Engineer: Which surface of the target does the binder cover?

Analyst: A mostly helical face of cytochrome c oxidase subunit 6B1, where charged side chains surround small hydrophobic patches. The binder is a nanobody, numbered sequentially along its chain. All structures and outcomes here are computed predictions about the interface, not measurements.

Engineer: The target sequence is MAEDIQAKIKNYQTAPFDSRFPNQNQTRNCWQNYLDFHRCEKAMTAKGGDVSVCEWYRRVYKSLCPISWVSTWDDRRAEGTFPGKI

The starting binder is QVQLVESGGGVVQTGDSLMLSCTVSGHISSVHYMGWFRQTPRKQREFVAAISAGFGDPIYGNSVKGRFTVSRDNAKNMVYLRMNSLKPEDTAVYFCAVAVKYAPGLRDPNNYDYWGQGTQVTVSS

Predicted structure:
Amino acid sequence: MAEDIQAKIKNYQTAPFDSRFPNQNQTRNCWQNYLDFHRCEKAMTAKGGDVSVCEWYRRVYKSLCPISWVSTWDDRRAEGTFPGKI
Amino acid sequence: QVQLVESGGGVVQTGDSLMLSCTVSGHISSVHYMGWFRQTPRKQREFVAAISAGFGDPIYGNSVKGRFTVSRDNAKNMVYLRMNSLKPEDTAVYFCAVAVKYAPGLRDPNNYDYWGQGTQVTVSS
């Protein structure tokens, strides 16, 4: 789990995905990194692992996502109405 | 097992600040979320704030957003609630709570597994 997450972080760094489809790719990357962060923290916490490996996903979605989207998604997770599967 | 002890409650005046502390002991690696709730005698428990055990951003209740800050100190196994610009309406017993299983709906007290005994905060007009 932790080593798999580290590999995913390195793979994101070596593939500048948004260079060919910048707006649509940044939107997909924003959403996917938001999901991956919360999925990562759920999985690592459940097994007693090191949650610090999840921080890269957080840094990426904080960089890519509009603040208003993150705020809305945070509120929906808190309400139990978030549409993504975590 | 996880055990919670709140401290820092007391009597303050309108406009004051106060910081509550919660000592979390036991198997901290099983904690997903740490939250603060409050209760007055005539109302159900109201969600105040929550923070993930990892690096997730805090979530706040609408009545305290902008005035209260939740934070944690992993080295000390403590969770804090800094309450600024206190109002008489903030008078309540404040409870620290933890969720040891992921569940959507952090604002629902039924999703929290362990609770402290509570600390009284009284805000005088």

What about G54H+F55M+I59M in CDR2? G54 grazes target E41 and V51. F55 packs against target F37, V51 and S52, with backbone hydrogen bonds to E41 and R58, and I59 rests on target D74 and A78.

Analyst: Predicted binding is weaker than for the parent sequence, the best design so far. No reliable pose emerges, so the responsible mutation is unclear.

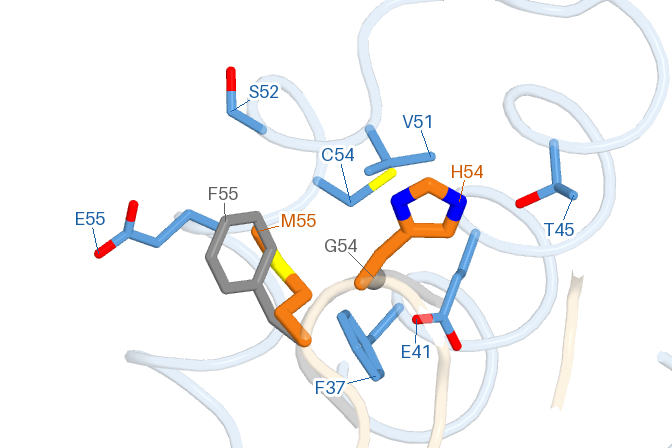
F55M and G54H near target F37, E41 and V51, with old side chains gray, new ones orange and target residues blue. Dashes in these pictures mark polar contacts in a single prediction; the text goes by what most predictions agree on, which may be fewer bonds.

Engineer: And S29L, in CDR1? The serine only brushes target T45 and G48.

Analyst: The score is essentially unchanged. Leucine finds no lasting contact, suggesting a peripheral position.

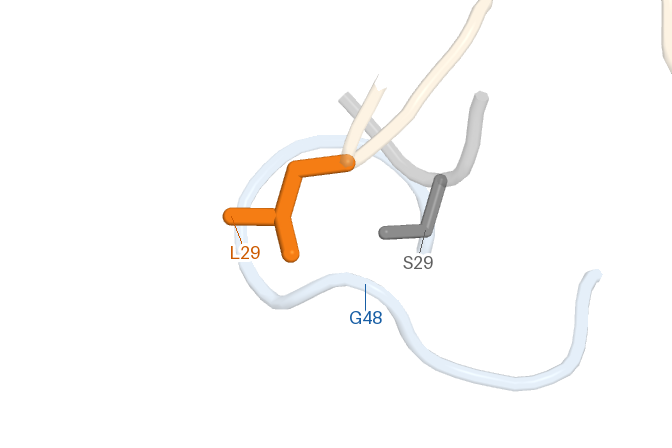
S29L beside target G48.

Engineer: Take Y33H+D57S+G105L. Y33 in CDR1 skims target R77, and D57 in CDR2 forms salt bridges with target R58 and K62, though it lies near the like-charged D74. G105 in CDR3 hydrogen-bonds to target R77, backbone to backbone.

Analyst: This candidate is expected to be a far weaker binder. Its placement is uncertain, but losing the aspartate's charge or crowding the glycine's site could contribute.

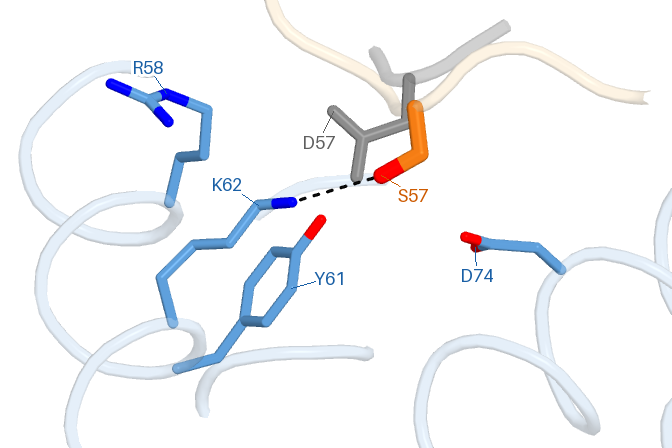
D57S among target R58, Y61, K62 and D74.

Engineer: How does S29A+V31F+G54W fare? Binder S29 and V31, both in CDR1, lightly touch target T45, while G54 is near target V51.

Analyst: It is about level with the parent sequence. A29 and F31 make no stable contact. W54 packs on target V51 and S52, but binder F55 loses its backbone hydrogen bonds, so gains and losses may cancel.

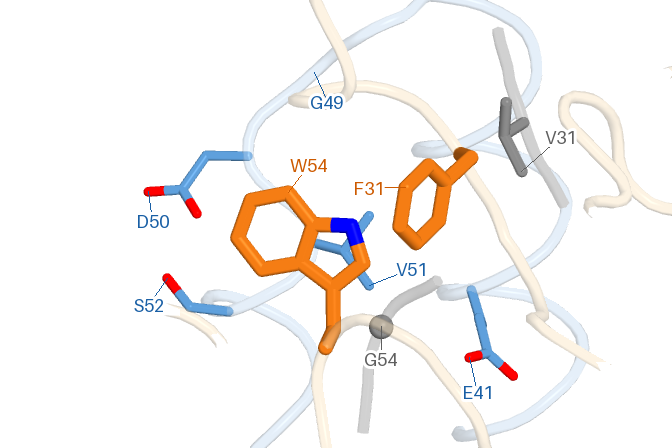
G54W and V31F with target E41, V51 and S52.

Engineer: What about Y33L+F55A+Y102D? Y33 skims target R77, F55 covers the target patch around F37, and Y102 in CDR3 lies against target K42 and I86.

Analyst: Together they are predicted to diminish binding sharply. There is no dependable pose, though removing these aromatic rings plausibly costs much of the packing.

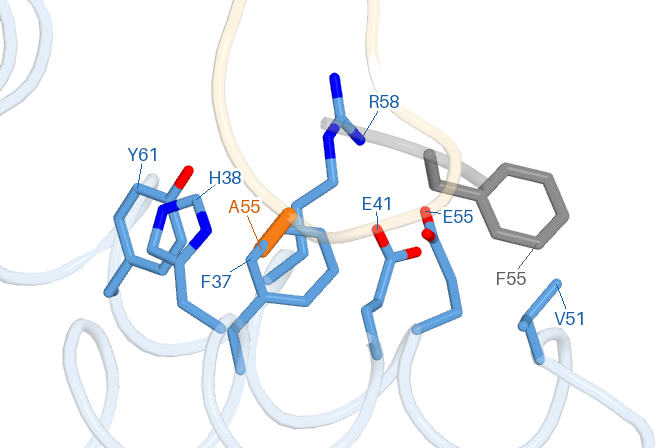
F55A laid onto the earlier design's pose, near target F37, V51 and R58.

Engineer: And S29N+I59L+Y102H? S29 sits at the rim, I59 meets target D74 and A78, and Y102 meets target K42 and I86.

Analyst: The candidate is inferior by the score. It cannot be placed with confidence, so the contacts offer no explanation.

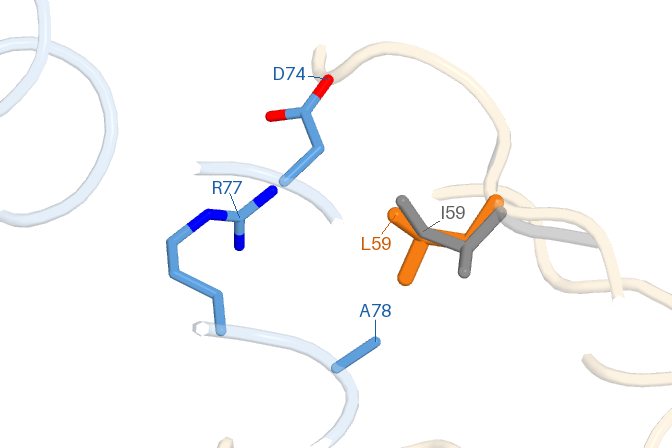
I59L beside target D74, R77 and A78.

Engineer: Consider I28T+S52T+P104E. I28 in CDR1 has no steady partner, binder S52 in CDR2 hydrogen-bonds to target E41, and P104 in CDR3 grazes target R77 and G80.

Analyst: Predicted binding is stronger, and this becomes the parent sequence. T28 stays free, T52 only brushes target E41, and E104 extends lightly toward target F82, G84 and I86. Binder H32 gains packing on target E41 and a hydrogen bond to T45, while F55's backbone bonds and D57's bridge to target K62 disappear. The loops may settle more favorably, but no single mutation can take the credit.

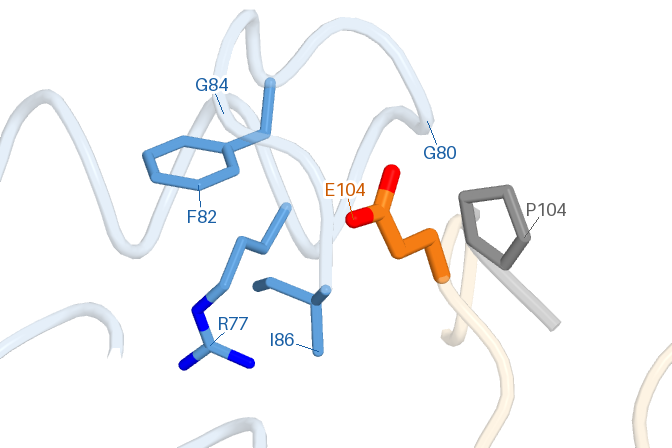
P104E near target R77, G80, F82, G84 and I86.

Engineer: What does F55I do alone? The ring now contacts target F37, V51, C54, E55 and R58.

Analyst: It makes for a weaker expected binder. Isoleucine regains backbone hydrogen bonds to target E41 and R58 but loses packing on V51 and C54, and binder K65 loses a salt bridge to target D75. A broad ring probably covers this patch better than a smaller, branched chain.

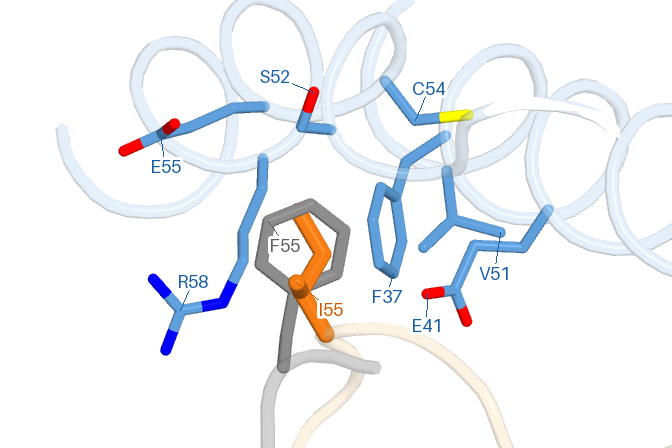
F55I against target F37, V51, C54, E55 and R58.

Engineer: How about T52S+D57M+E104A? T52 brushes target E41, D57 pairs with target R58, and E104 skirts the target loop around F82.

Analyst: That combination is predicted to diminish binding. Binder S52 still only grazes target E41, and A104 reaches less of the loop. M57 packs on target F37 and R58, which may be a poor trade for a salt bridge.

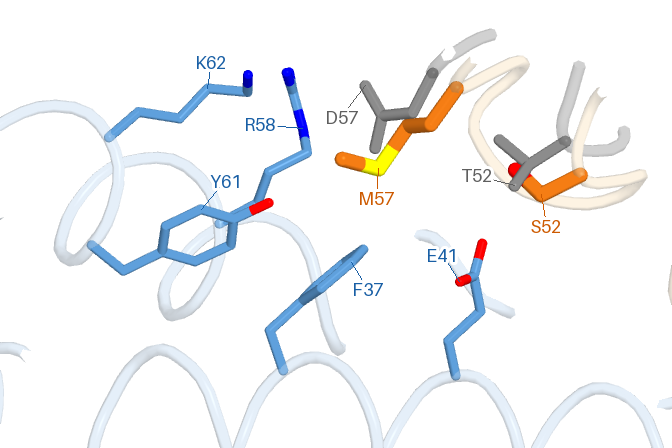
D57M and T52S with target F37, E41 and R58.

Engineer: And G105W? The glycine's backbone hydrogen-bonds to the backbones of target R77 and A78.

Analyst: By the score, it is inferior. Tryptophan rests on target G80, but those bonds vanish, and binder Y102 loses its hold on target R77 and I86. The bulk likely keeps CDR3 from approaching the helix end closely.

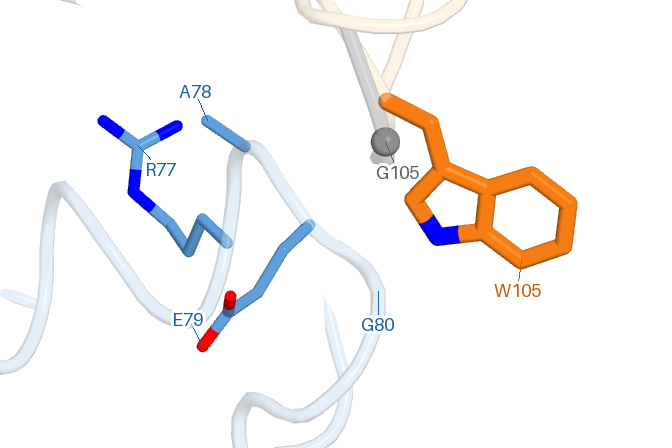
G105W beside target R77, A78, E79 and G80.

Engineer: What about Y33P+V100I+L106I? Y33 skims target R77. In CDR3, V100 grazes target T45, and L106 bonds through its backbone to target A78.

Analyst: Predicted binding is much weaker, with no trustworthy pose. Proline might distort CDR1, but the mutations cannot be separated.

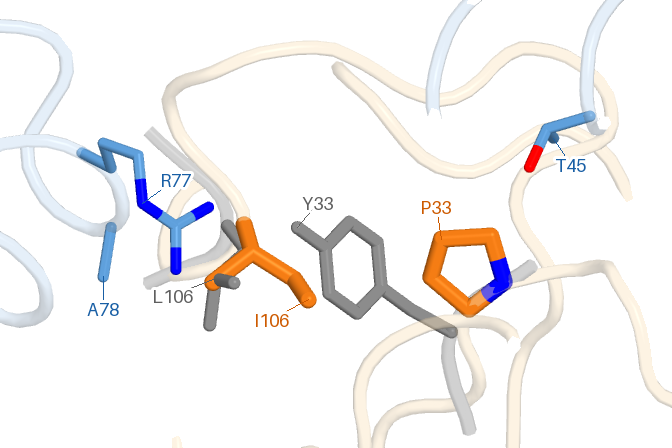
L106I and Y33P near target T45, R77 and A78.

Engineer: Consider G54K+D57R+Y102L. G54 grazes target V51, D57 pairs with target R58, and Y102 packs on target K42 and I86 while hydrogen-bonding to R77.

Analyst: This candidate is far inferior by the score, and its pose is unresolved. Arginine would face the target's positive R58 and K62, and leucine lacks tyrosine's hydroxyl, so both are plausible liabilities.

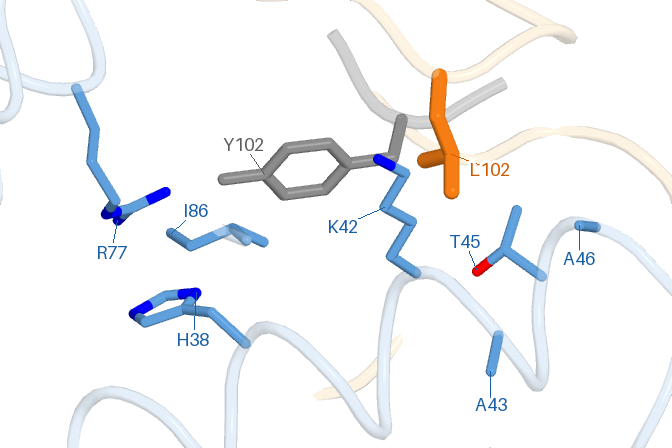
Y102L laid onto the earlier design's pose, near target K42, R77 and I86.

Engineer: And G54T by itself? The glycine makes only glancing contact with target V51.

Analyst: It is predicted to boost binding greatly and is carried forward. Threonine packs on target V51 and S52. Binder H32 loses its hydrogen bond to target T45, but binder K101 now packs there, and Y102 adds target H38 and E41. A compact side chain seems to fill a gap and help seat CDR3. Tryptophan reaches the same target residues without a net gain, albeit alongside other mutations.

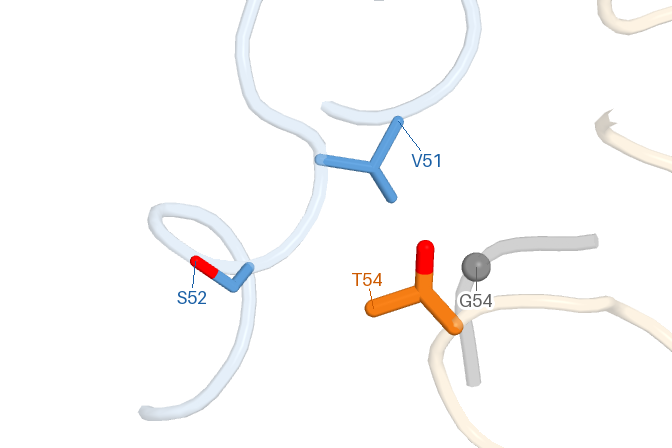
G54T against target V51 and S52.

Engineer: How does D57Y+Y102G+E104D fare? D57 pairs with target R58, and E104 skirts the target loop. Y102 now packs on target H38, E41, K42 and I86 and hydrogen-bonds to T45 and R77.

Analyst: A much weaker binder is expected. No convincing pose is found, but stripping away the well-connected tyrosine and the aspartate's charge could account for it.

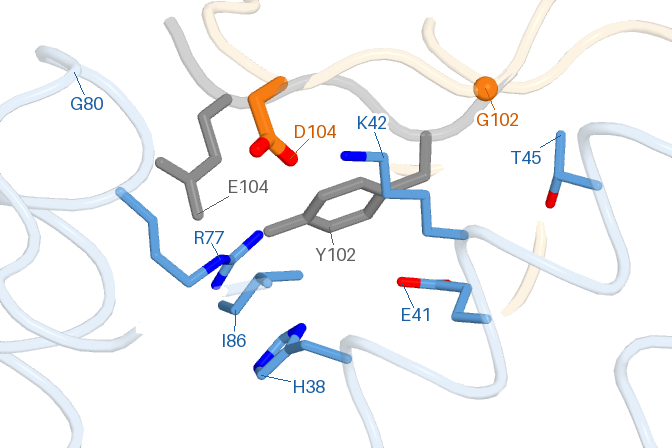
Y102G and E104D near target H38, K42, R77 and I86.

Engineer: Take A53K+V100L+R107K. A53 in CDR2 has no regular contact, and V100 grazes target T45. R107 in CDR3 forms salt bridges with target D75 and E79, packs on A78 and E79, and shares a backbone bond with A78.

Analyst: It is superior by the score and becomes the parent sequence. K53 has no steady partner, L100 still just grazes target T45, and K107 keeps arginine's contacts except the bridge to target D75. The contacts do not explain the gain.

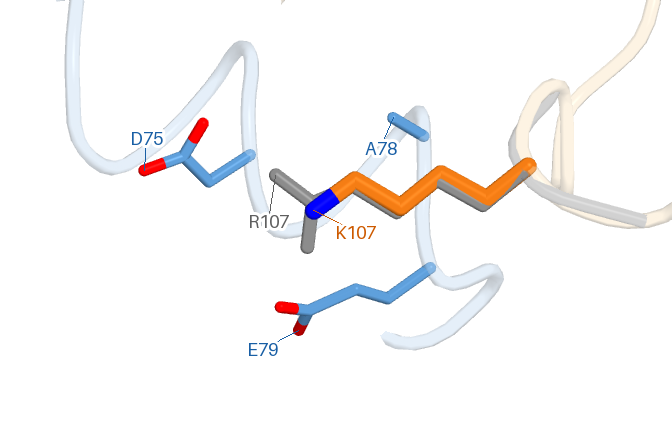
R107K beside target D75, A78 and E79.

Engineer: What about F55L+D57S+K107L? F55 covers the target patch around F37 and V51, D57 bridges to target R58 and K62, and K107 pairs with target E79.

Analyst: Predicted binding is far weaker. L55 keeps target F37 but loses V51, S52 and R58. S57 offers only a hydrogen bond to target K62, and L107 holds target A78 but not E79. Losing salt bridges and aromatic packing together is the likely cause.

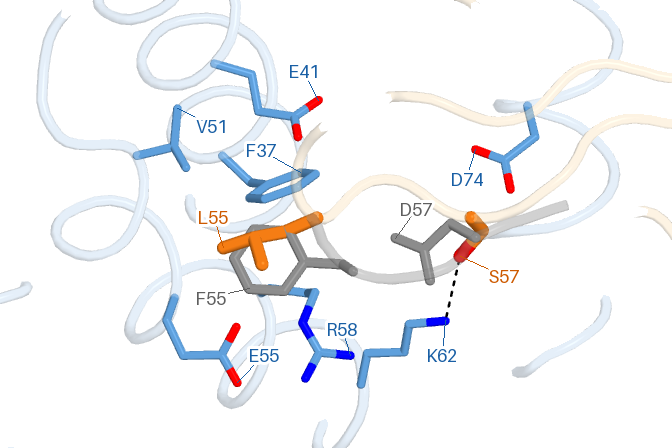
F55L and D57S with target F37, V51, R58 and K62.

Engineer: And T54V+E104Y+G105F? T54 packs on target V51 and S52, E104 brushes target R77, F82 and I86, and G105 shares a backbone bond with target R77.

Analyst: These mutations are predicted to diminish binding. V54 preserves the packing, and Y104 lies against target I86 and hydrogen-bonds to its backbone. F105 touches target E79 and G80 but loses the bond to R77, as tryptophan does, which again suggests bulk is unwelcome there.

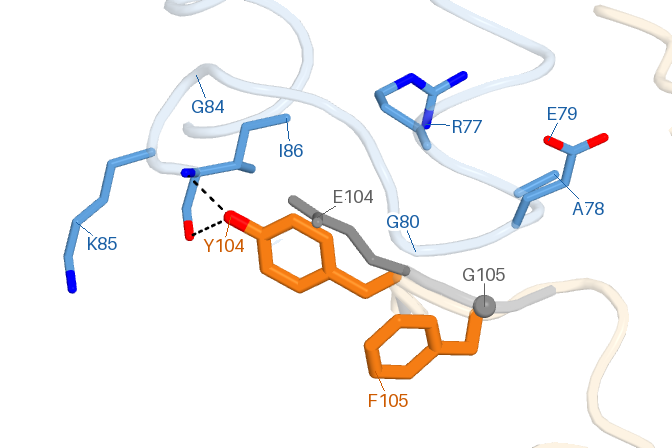
E104Y and G105F near target R77, E79, G80 and I86.

Engineer: What does D108N do? This CDR3 aspartate has no persistent target contact.

Analyst: Predicted binding is about the same, so the parent sequence stays. Asparagine has no partner either, and although binder H32 picks up target V51, the charge here appears to matter little.

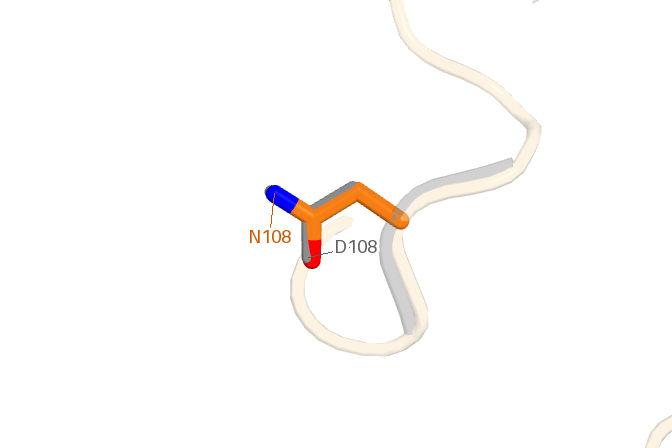
D108N, with no target residue close enough to be drawn.

Engineer: Which design is best overall?

Analyst: The one carrying I28T+S52T+A53K+G54T+V100L+P104E+R107K. Its interface is confidently modelled, and its predicted binding is far stronger than the starting design's.

Its sequence is QVQLVESGGGVVQTGDSLMLSCTVSGHTSSVHYMGWFRQTPRKQREFVAAITKTFGDPIYGNSVKGRFTVSRDNAKNMVYLRMNSLKPEDTAVYFCAVALKYAEGLKDPNNYDYWGQGTQVTVSS

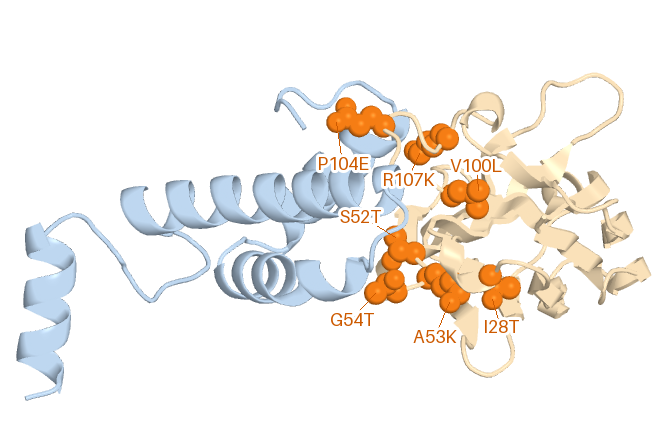
The final complex, with the target pale blue, the binder pale orange and side chains that differ from the start as orange spheres.

Engineer: What does this target want from a binder?

Analyst: In CDR2, the predictions favor a compact threonine at 54 against target V51 and S52, and phenylalanine at 55 across the F37 patch. In CDR3, they favor glycine at 105, letting the backbone of binder residues 105 to 107 bond to target R77 and A78. Single mutations support these choices.

Less directly, they favor aspartate at 57 facing target R58 and K62, tyrosine at 102 spanning target H38, K42, R77 and I86, and a positive side chain at 107 beside target E79. Binder H32, I59, K101 and the framework's K65 add supporting contacts, while positions 29 and 108 seem tolerant.

The predictions argue against bulk at 105, smaller side chains replacing the aromatics at 55 and 102, and giving up the charge pairs, though the evidence on 102 and the charges comes only from combined mutations.